The nanobody in this story covers a patch of strands and loops on an amino acid-binding protein, a surface that mixes aromatic rings with acidic and basic side chains.

Target: MPVKQITVFLENKCGRLASVTRVIGDQGINIRAFSVADTTDFGILRLIVNEPDRAYEALRKANFTVRMTEVIAVQIPDRPGGLADVLDLMQEAGINIEYMYAFVAQVSGDALAVFRVENTRVAEQLMLGKGIKVLSGEEVYNL

Starting nanobody: QVQLQESGGGLVQAGGSLRLSCAASGNVEDIYEEGWYRQAPGKEREFVAAIFVFGKLKYADSVKGRFTISRDNAKNTVYLQMNSLKPEDTAVYYCASNEGRYWGQGTQVTVSS

Every structure and binding outcome here is a computer prediction rather than a measurement. Numbering is sequential along each chain, with no antibody scheme, and all changes are in the binder, around its three binding loops, CDR1 to CDR3.

## Design 1

Which better describes Y32I with F52Y: a stronger binder than the starting design, or a weaker one?

Prediction: Weaker. Originally, CDR1's Tyr32 nestles against the target's Phe9, Thr39, Phe42 and Ile44, while CDR2's Phe52 rests on its Asp41 and Phe42. The variant has no reliable pose. Isoleucine may cover too little of that largely hydrophobic patch, but either change could be responsible.

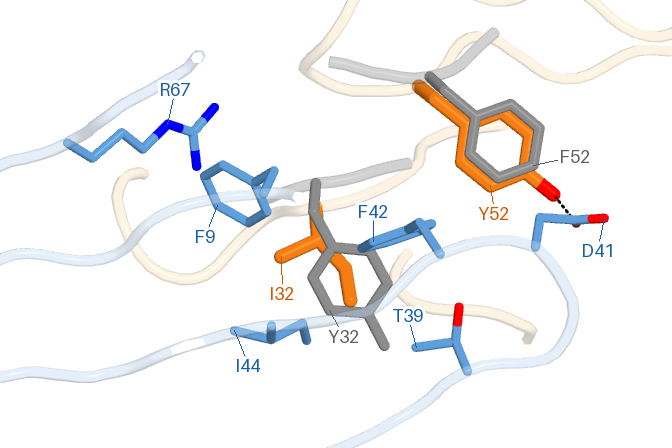
Y32I and F52Y near target Phe9, Asp41 and Phe42, with old side chains gray, new ones orange and target residues blue. Throughout, dashed lines are the polar contacts of just the one model drawn; the description keeps to bonds found in a majority of the models.

## Design 2

Is N27D with D30W, both in CDR1, favourable or unfavourable for binding?

Prediction: Strongly unfavourable. Binder Asn27 only grazes the target, but Asp30 forms a salt bridge with target Arg116. Tryptophan cannot supply that charge, which may explain why no convincing pose emerges.

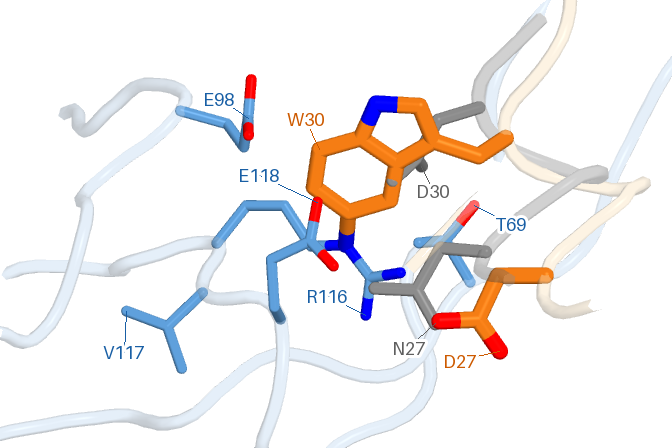
N27D and D30W near target Arg116 and Glu118.

## Design 3

With F52L, does the binder become less sticky toward the target?

Prediction: No, stickier. Leucine keeps the contacts with target Asp41 and Phe42, while binder Phe54 and Lys58 gain packing against target Leu10 and Asp41, respectively. A smaller side chain may let CDR2 settle closer. This becomes the running best.

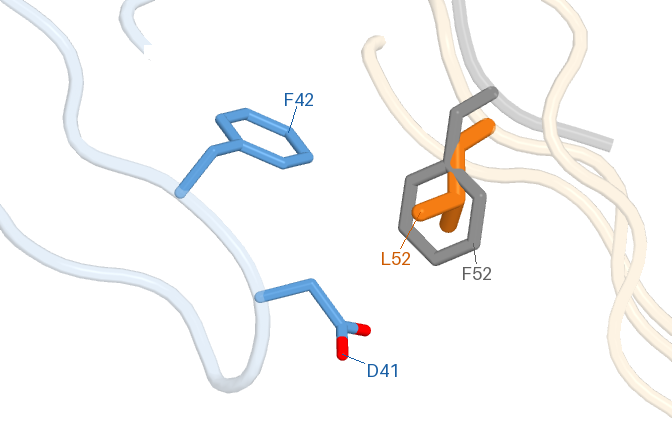
F52L beside target Asp41 and Phe42.

## Design 4

Does L52P with Y102A bind more strongly or more weakly than the running best?

Prediction: More weakly. Proline gives up the packing at 52, merely brushing target Phe42. In CDR3, alanine loses Tyr102's hydrogen bond to target Glu98, and neighbouring Arg101's salt bridge to that residue also goes. Either loop could account for the drop.

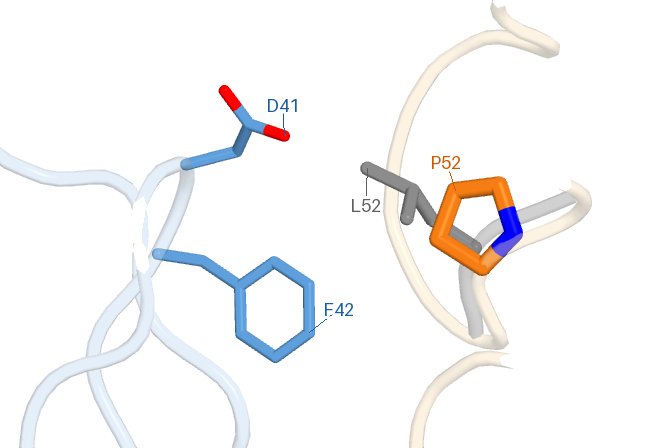
L52P beside target Asp41 and Phe42.

## Design 5

Does E29K with D30E, in CDR1, help or hurt binding?

Prediction: It hurts. Glu30 keeps the salt bridge to target Arg116 and adds packing, while Lys29 retains the backbone hydrogen bond to target Arg67. However, Glu29's own bridge to Arg116 is lost. A positive charge near two arginines may be unwelcome, though the longer acid could also contribute.

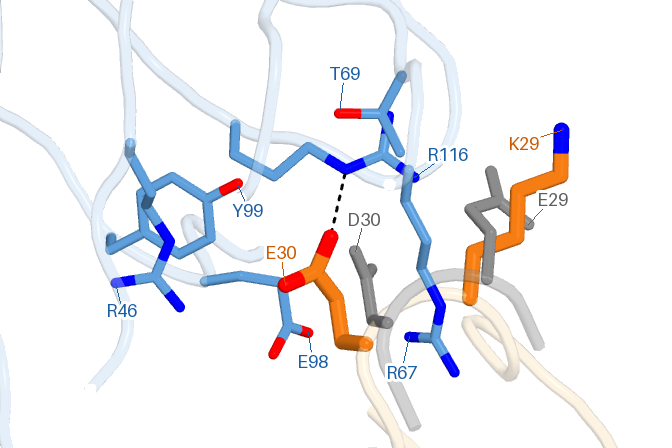
E29K and D30E near target Arg67 and Arg116.

## Design 6

Do Y32M and L52F together make the binder less sticky?

Prediction: Yes, far less, and no dependable pose remains. Restoring Phe52 undoes an earlier gain, but the starting design docks with that residue. This points to methionine at 32, probably a poor substitute for a flat ring against target Phe9 and Phe42.

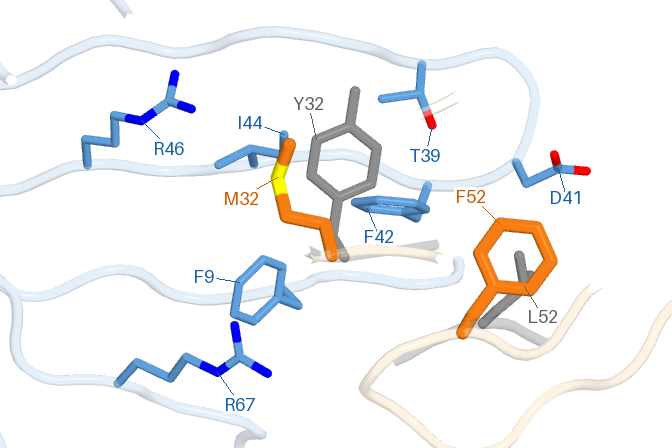
Y32M and L52F near target Phe9, Asp41 and Phe42.

## Design 7

Is N27L with Y32W, both in CDR1, a stronger or weaker binder than the running best?

Prediction: Stronger. Leu27 trades a hydrogen bond to the backbone of target Glu118 for packing against both Glu98 and Glu118. Trp32 covers the same target residues as tyrosine, with a broader ring. Added burial plausibly outweighs the loss of binder Glu29's salt bridge, though the credit cannot be divided. Both changes join the running best.

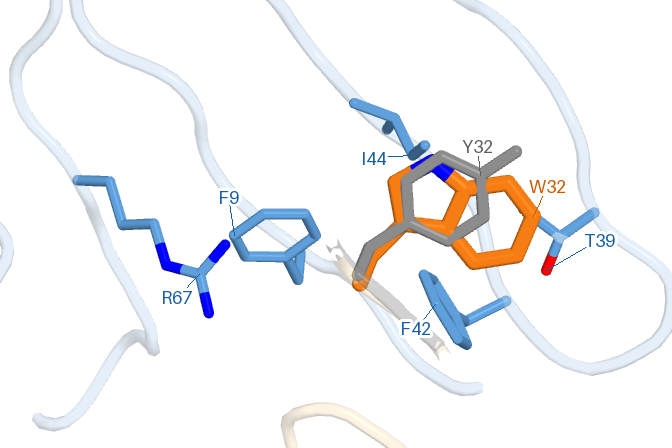
Y32W against target Phe9, Thr39, Phe42 and Ile44.

## Design 8

Is E99N, in CDR3, favourable for binding?

Prediction: No, unfavourable. Binder Glu99 hydrogen-bonds to the side chain and backbone of target Thr40, despite the like charge of Asp41 nearby. Asparagine makes no lasting contact, perhaps because it is too short to reach.

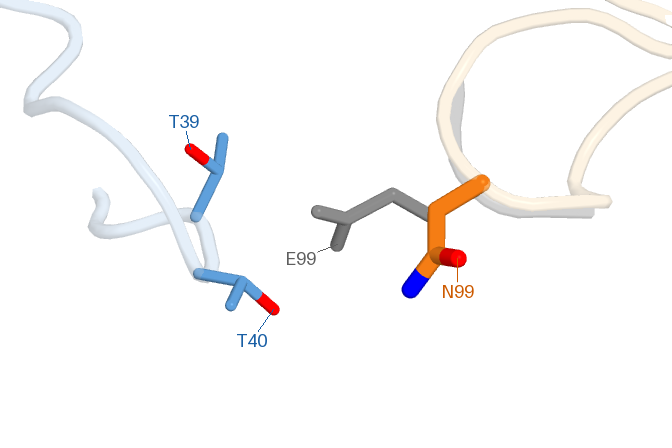
E99N near target Thr39 and Thr40.

## Design 9

Does Y102F, in CDR3, cost the binder any stickiness?

Prediction: No, it is about equally sticky. Removing the hydroxyl breaks the hydrogen bond to target Glu98 and leaves only a glancing contact, so that bond seems to contribute little. The running best keeps tyrosine.

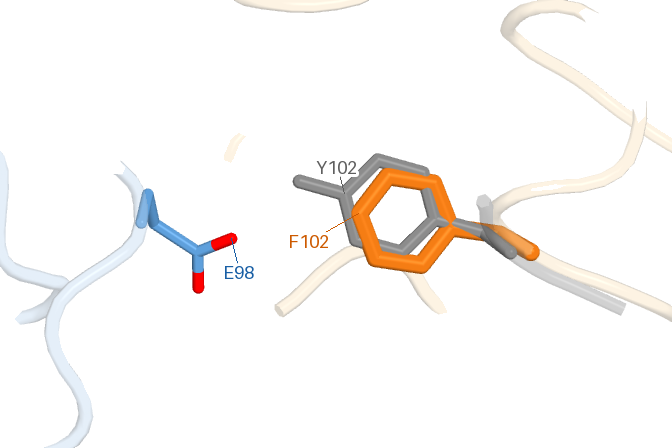
Y102F beside target Glu98.

## Design 10

Does E29Q, in CDR1, strengthen or weaken binding?

Prediction: Neither; it binds about equivalently. Glutamine keeps the backbone hydrogen bond to target Arg67 and adds packing on Thr69. With Glu29's salt bridge already gone, its charge appears dispensable. The running best stays as it is.

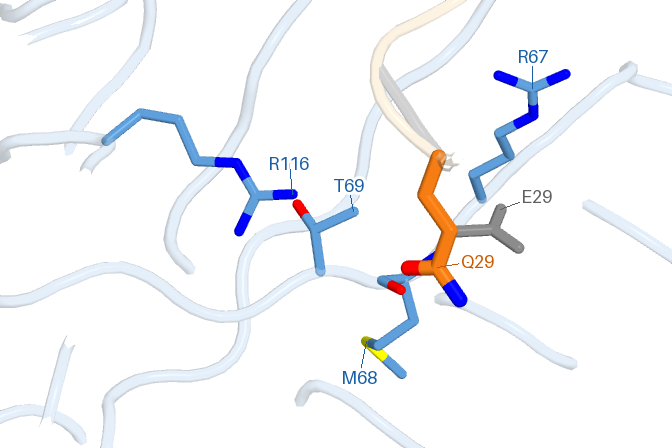
E29Q near target Arg67 and Thr69.

## Design 11

Is I31R in CDR1, with R101K in CDR3, good or bad for binding?

Prediction: Bad, and the contacts do not explain it. Binder residue 31 keeps its backbone hydrogen bond to target Arg67. Lys101 even gains a salt bridge and a hydrogen bond with target Glu98, which Arg101 hardly reaches.

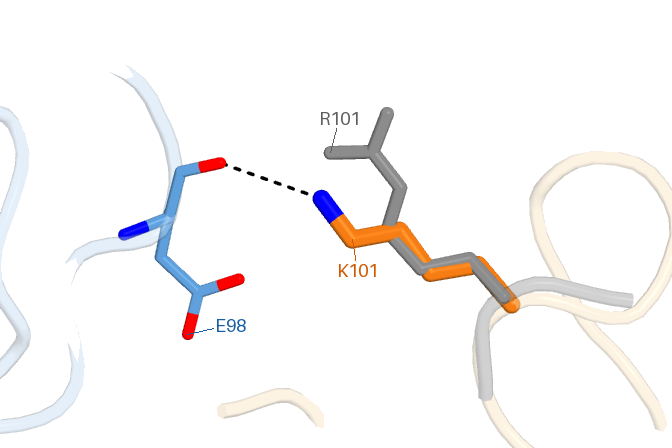
R101K beside target Glu98.

## Design 12

With D30W in CDR1 and K56Y in CDR2, does the binder lose its grip?

Prediction: Yes, it is far less sticky and has no trustworthy pose. Binder Lys56 has only marginal contact with target Asp41, whereas Asp30 packs and pairs with Arg116. As in design 2, D30W is the likelier cause.

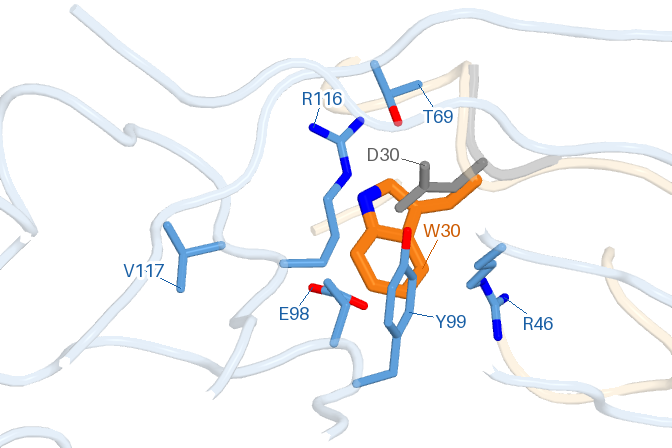
D30W near target Arg116, with the variant laid onto the earlier design's pose.

## Design 13

Is F54Q, in CDR2, a stronger or weaker binder than the running best?

Prediction: Neither; the two are comparable. Phe54 lies against target Phe9, Glu11, Phe42 and Thr65. Glutamine instead hydrogen-bonds to Thr65 and the Phe9 backbone, while binder Lys56 gains a salt bridge to target Asp41. Polar contacts seem to make up for lost packing. The running best retains Phe54.

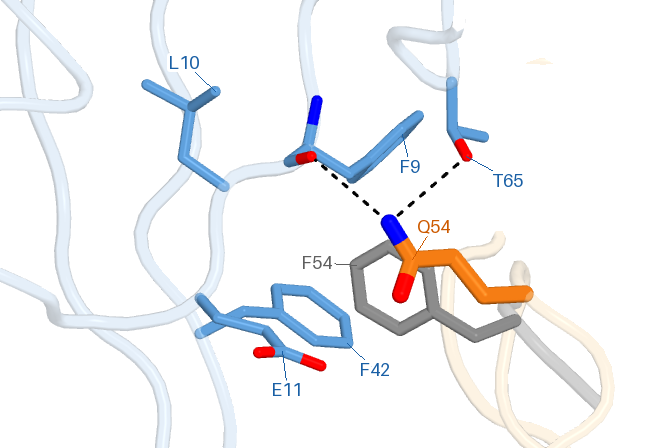
F54Q near target Phe9, Phe42 and Thr65.

## Design 14

Is D30S in CDR1, with F54L in CDR2, favourable or unfavourable?

Prediction: Strongly unfavourable, with no credible pose. Serine removes the charge facing target Arg116, and leucine removes the ring beside target Phe9 and Phe42. Since position 54 tolerates glutamine, suspicion falls on D30S, although leucine cannot make glutamine's hydrogen bonds either.

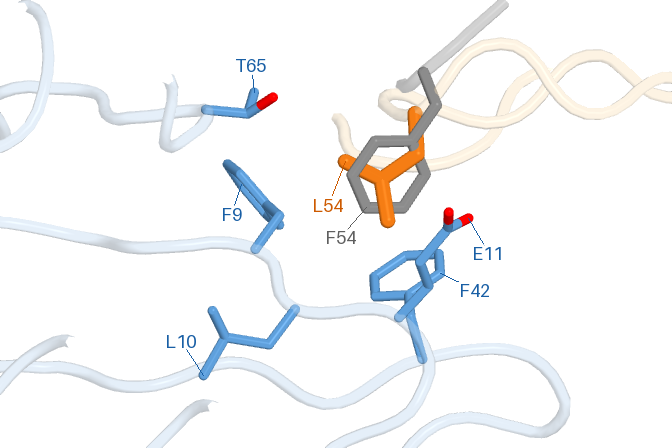
F54L near target Phe9, Phe42 and Thr65.

## Design 15

Does E29Q in CDR1, with L52N in CDR2, make the binder less sticky?

Prediction: No, stickier. Gln29 again adds packing on target Thr69, but it is neutral alone, which points to L52N or the combination. Asn52 keeps contact with target Phe42 and leaves Asp41, and binder Glu99 no longer sits close to that acid. Eased repulsion may explain the gain. Both changes enter the running best.

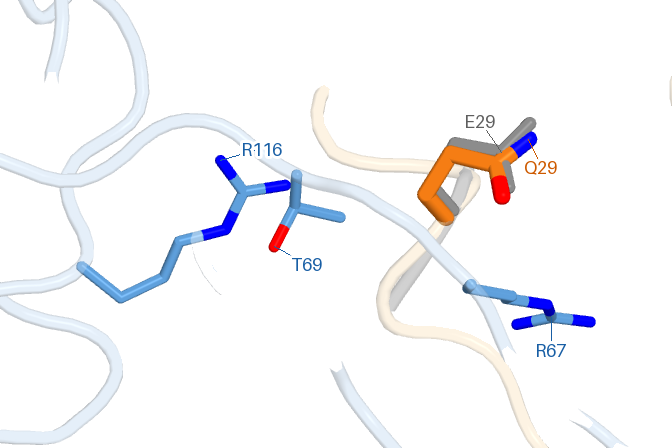
E29Q near target Arg67 and Thr69.

## Design 16

Does D30I in CDR1, with R101L in CDR3, bind more strongly or more weakly?

Prediction: Far more weakly. Ile30 loses the salt bridge to target Arg116, and binder Leu27 and Gln29 lose packing on target Glu98 and Thr69, respectively. Leu101 makes no steady contact, but Arg101 has little to lose, so the missing aspartate is the main suspect.

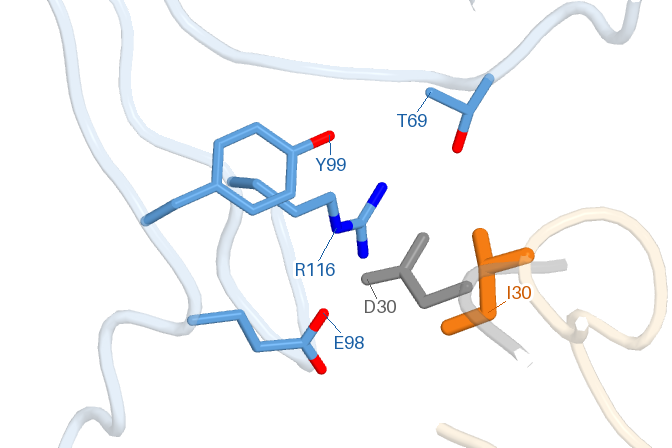
D30I near target Thr69, Glu98 and Arg116.

## What this target wants

Design 15 is the best overall. It carries N27L, E29Q, Y32W and F52N, has a confidently modelled interface, and is predicted to bind far better than the start.

Final nanobody: QVQLQESGGGLVQAGGSLRLSCAASGLVQDIWEEGWYRQAPGKEREFVAAINVFGKLKYADSVKGRFTISRDNAKNTVYLQMNSLKPEDTAVYYCASNEGRYWGQGTQVTVSS

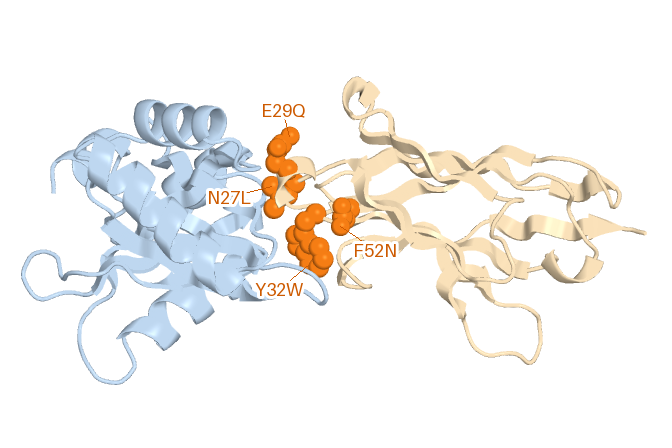
The final complex, with the target pale blue, the binder pale orange and side chains that differ from the start as orange spheres.

The predictions favor aspartate at binder position 30, facing target Arg116. Every design replacing it fares worse, and far worse when the charge goes, though each also carries a second change. They favor a large aromatic at 32, against target Phe9, Thr39, Phe42 and Ile44, with tryptophan succeeding alongside Leu27. Glutamate at 99 supplies hydrogen bonds to target Thr40, and position 52 does best with a medium-sized side chain, leucine or asparagine, beside target Phe42.

Other positions look more forgiving. Binder position 29, whose backbone bonds to target Arg67, accepts glutamate or glutamine, 54 accepts phenylalanine or glutamine, and 102 accepts tyrosine or phenylalanine.

The predictions argue against removing the charge at 30, putting non-aromatic side chains at 32, or swapping Glu99 for asparagine. Proline at 52 and new positive charges at 29 or 31 also deserve caution, although each appears only as part of a pair.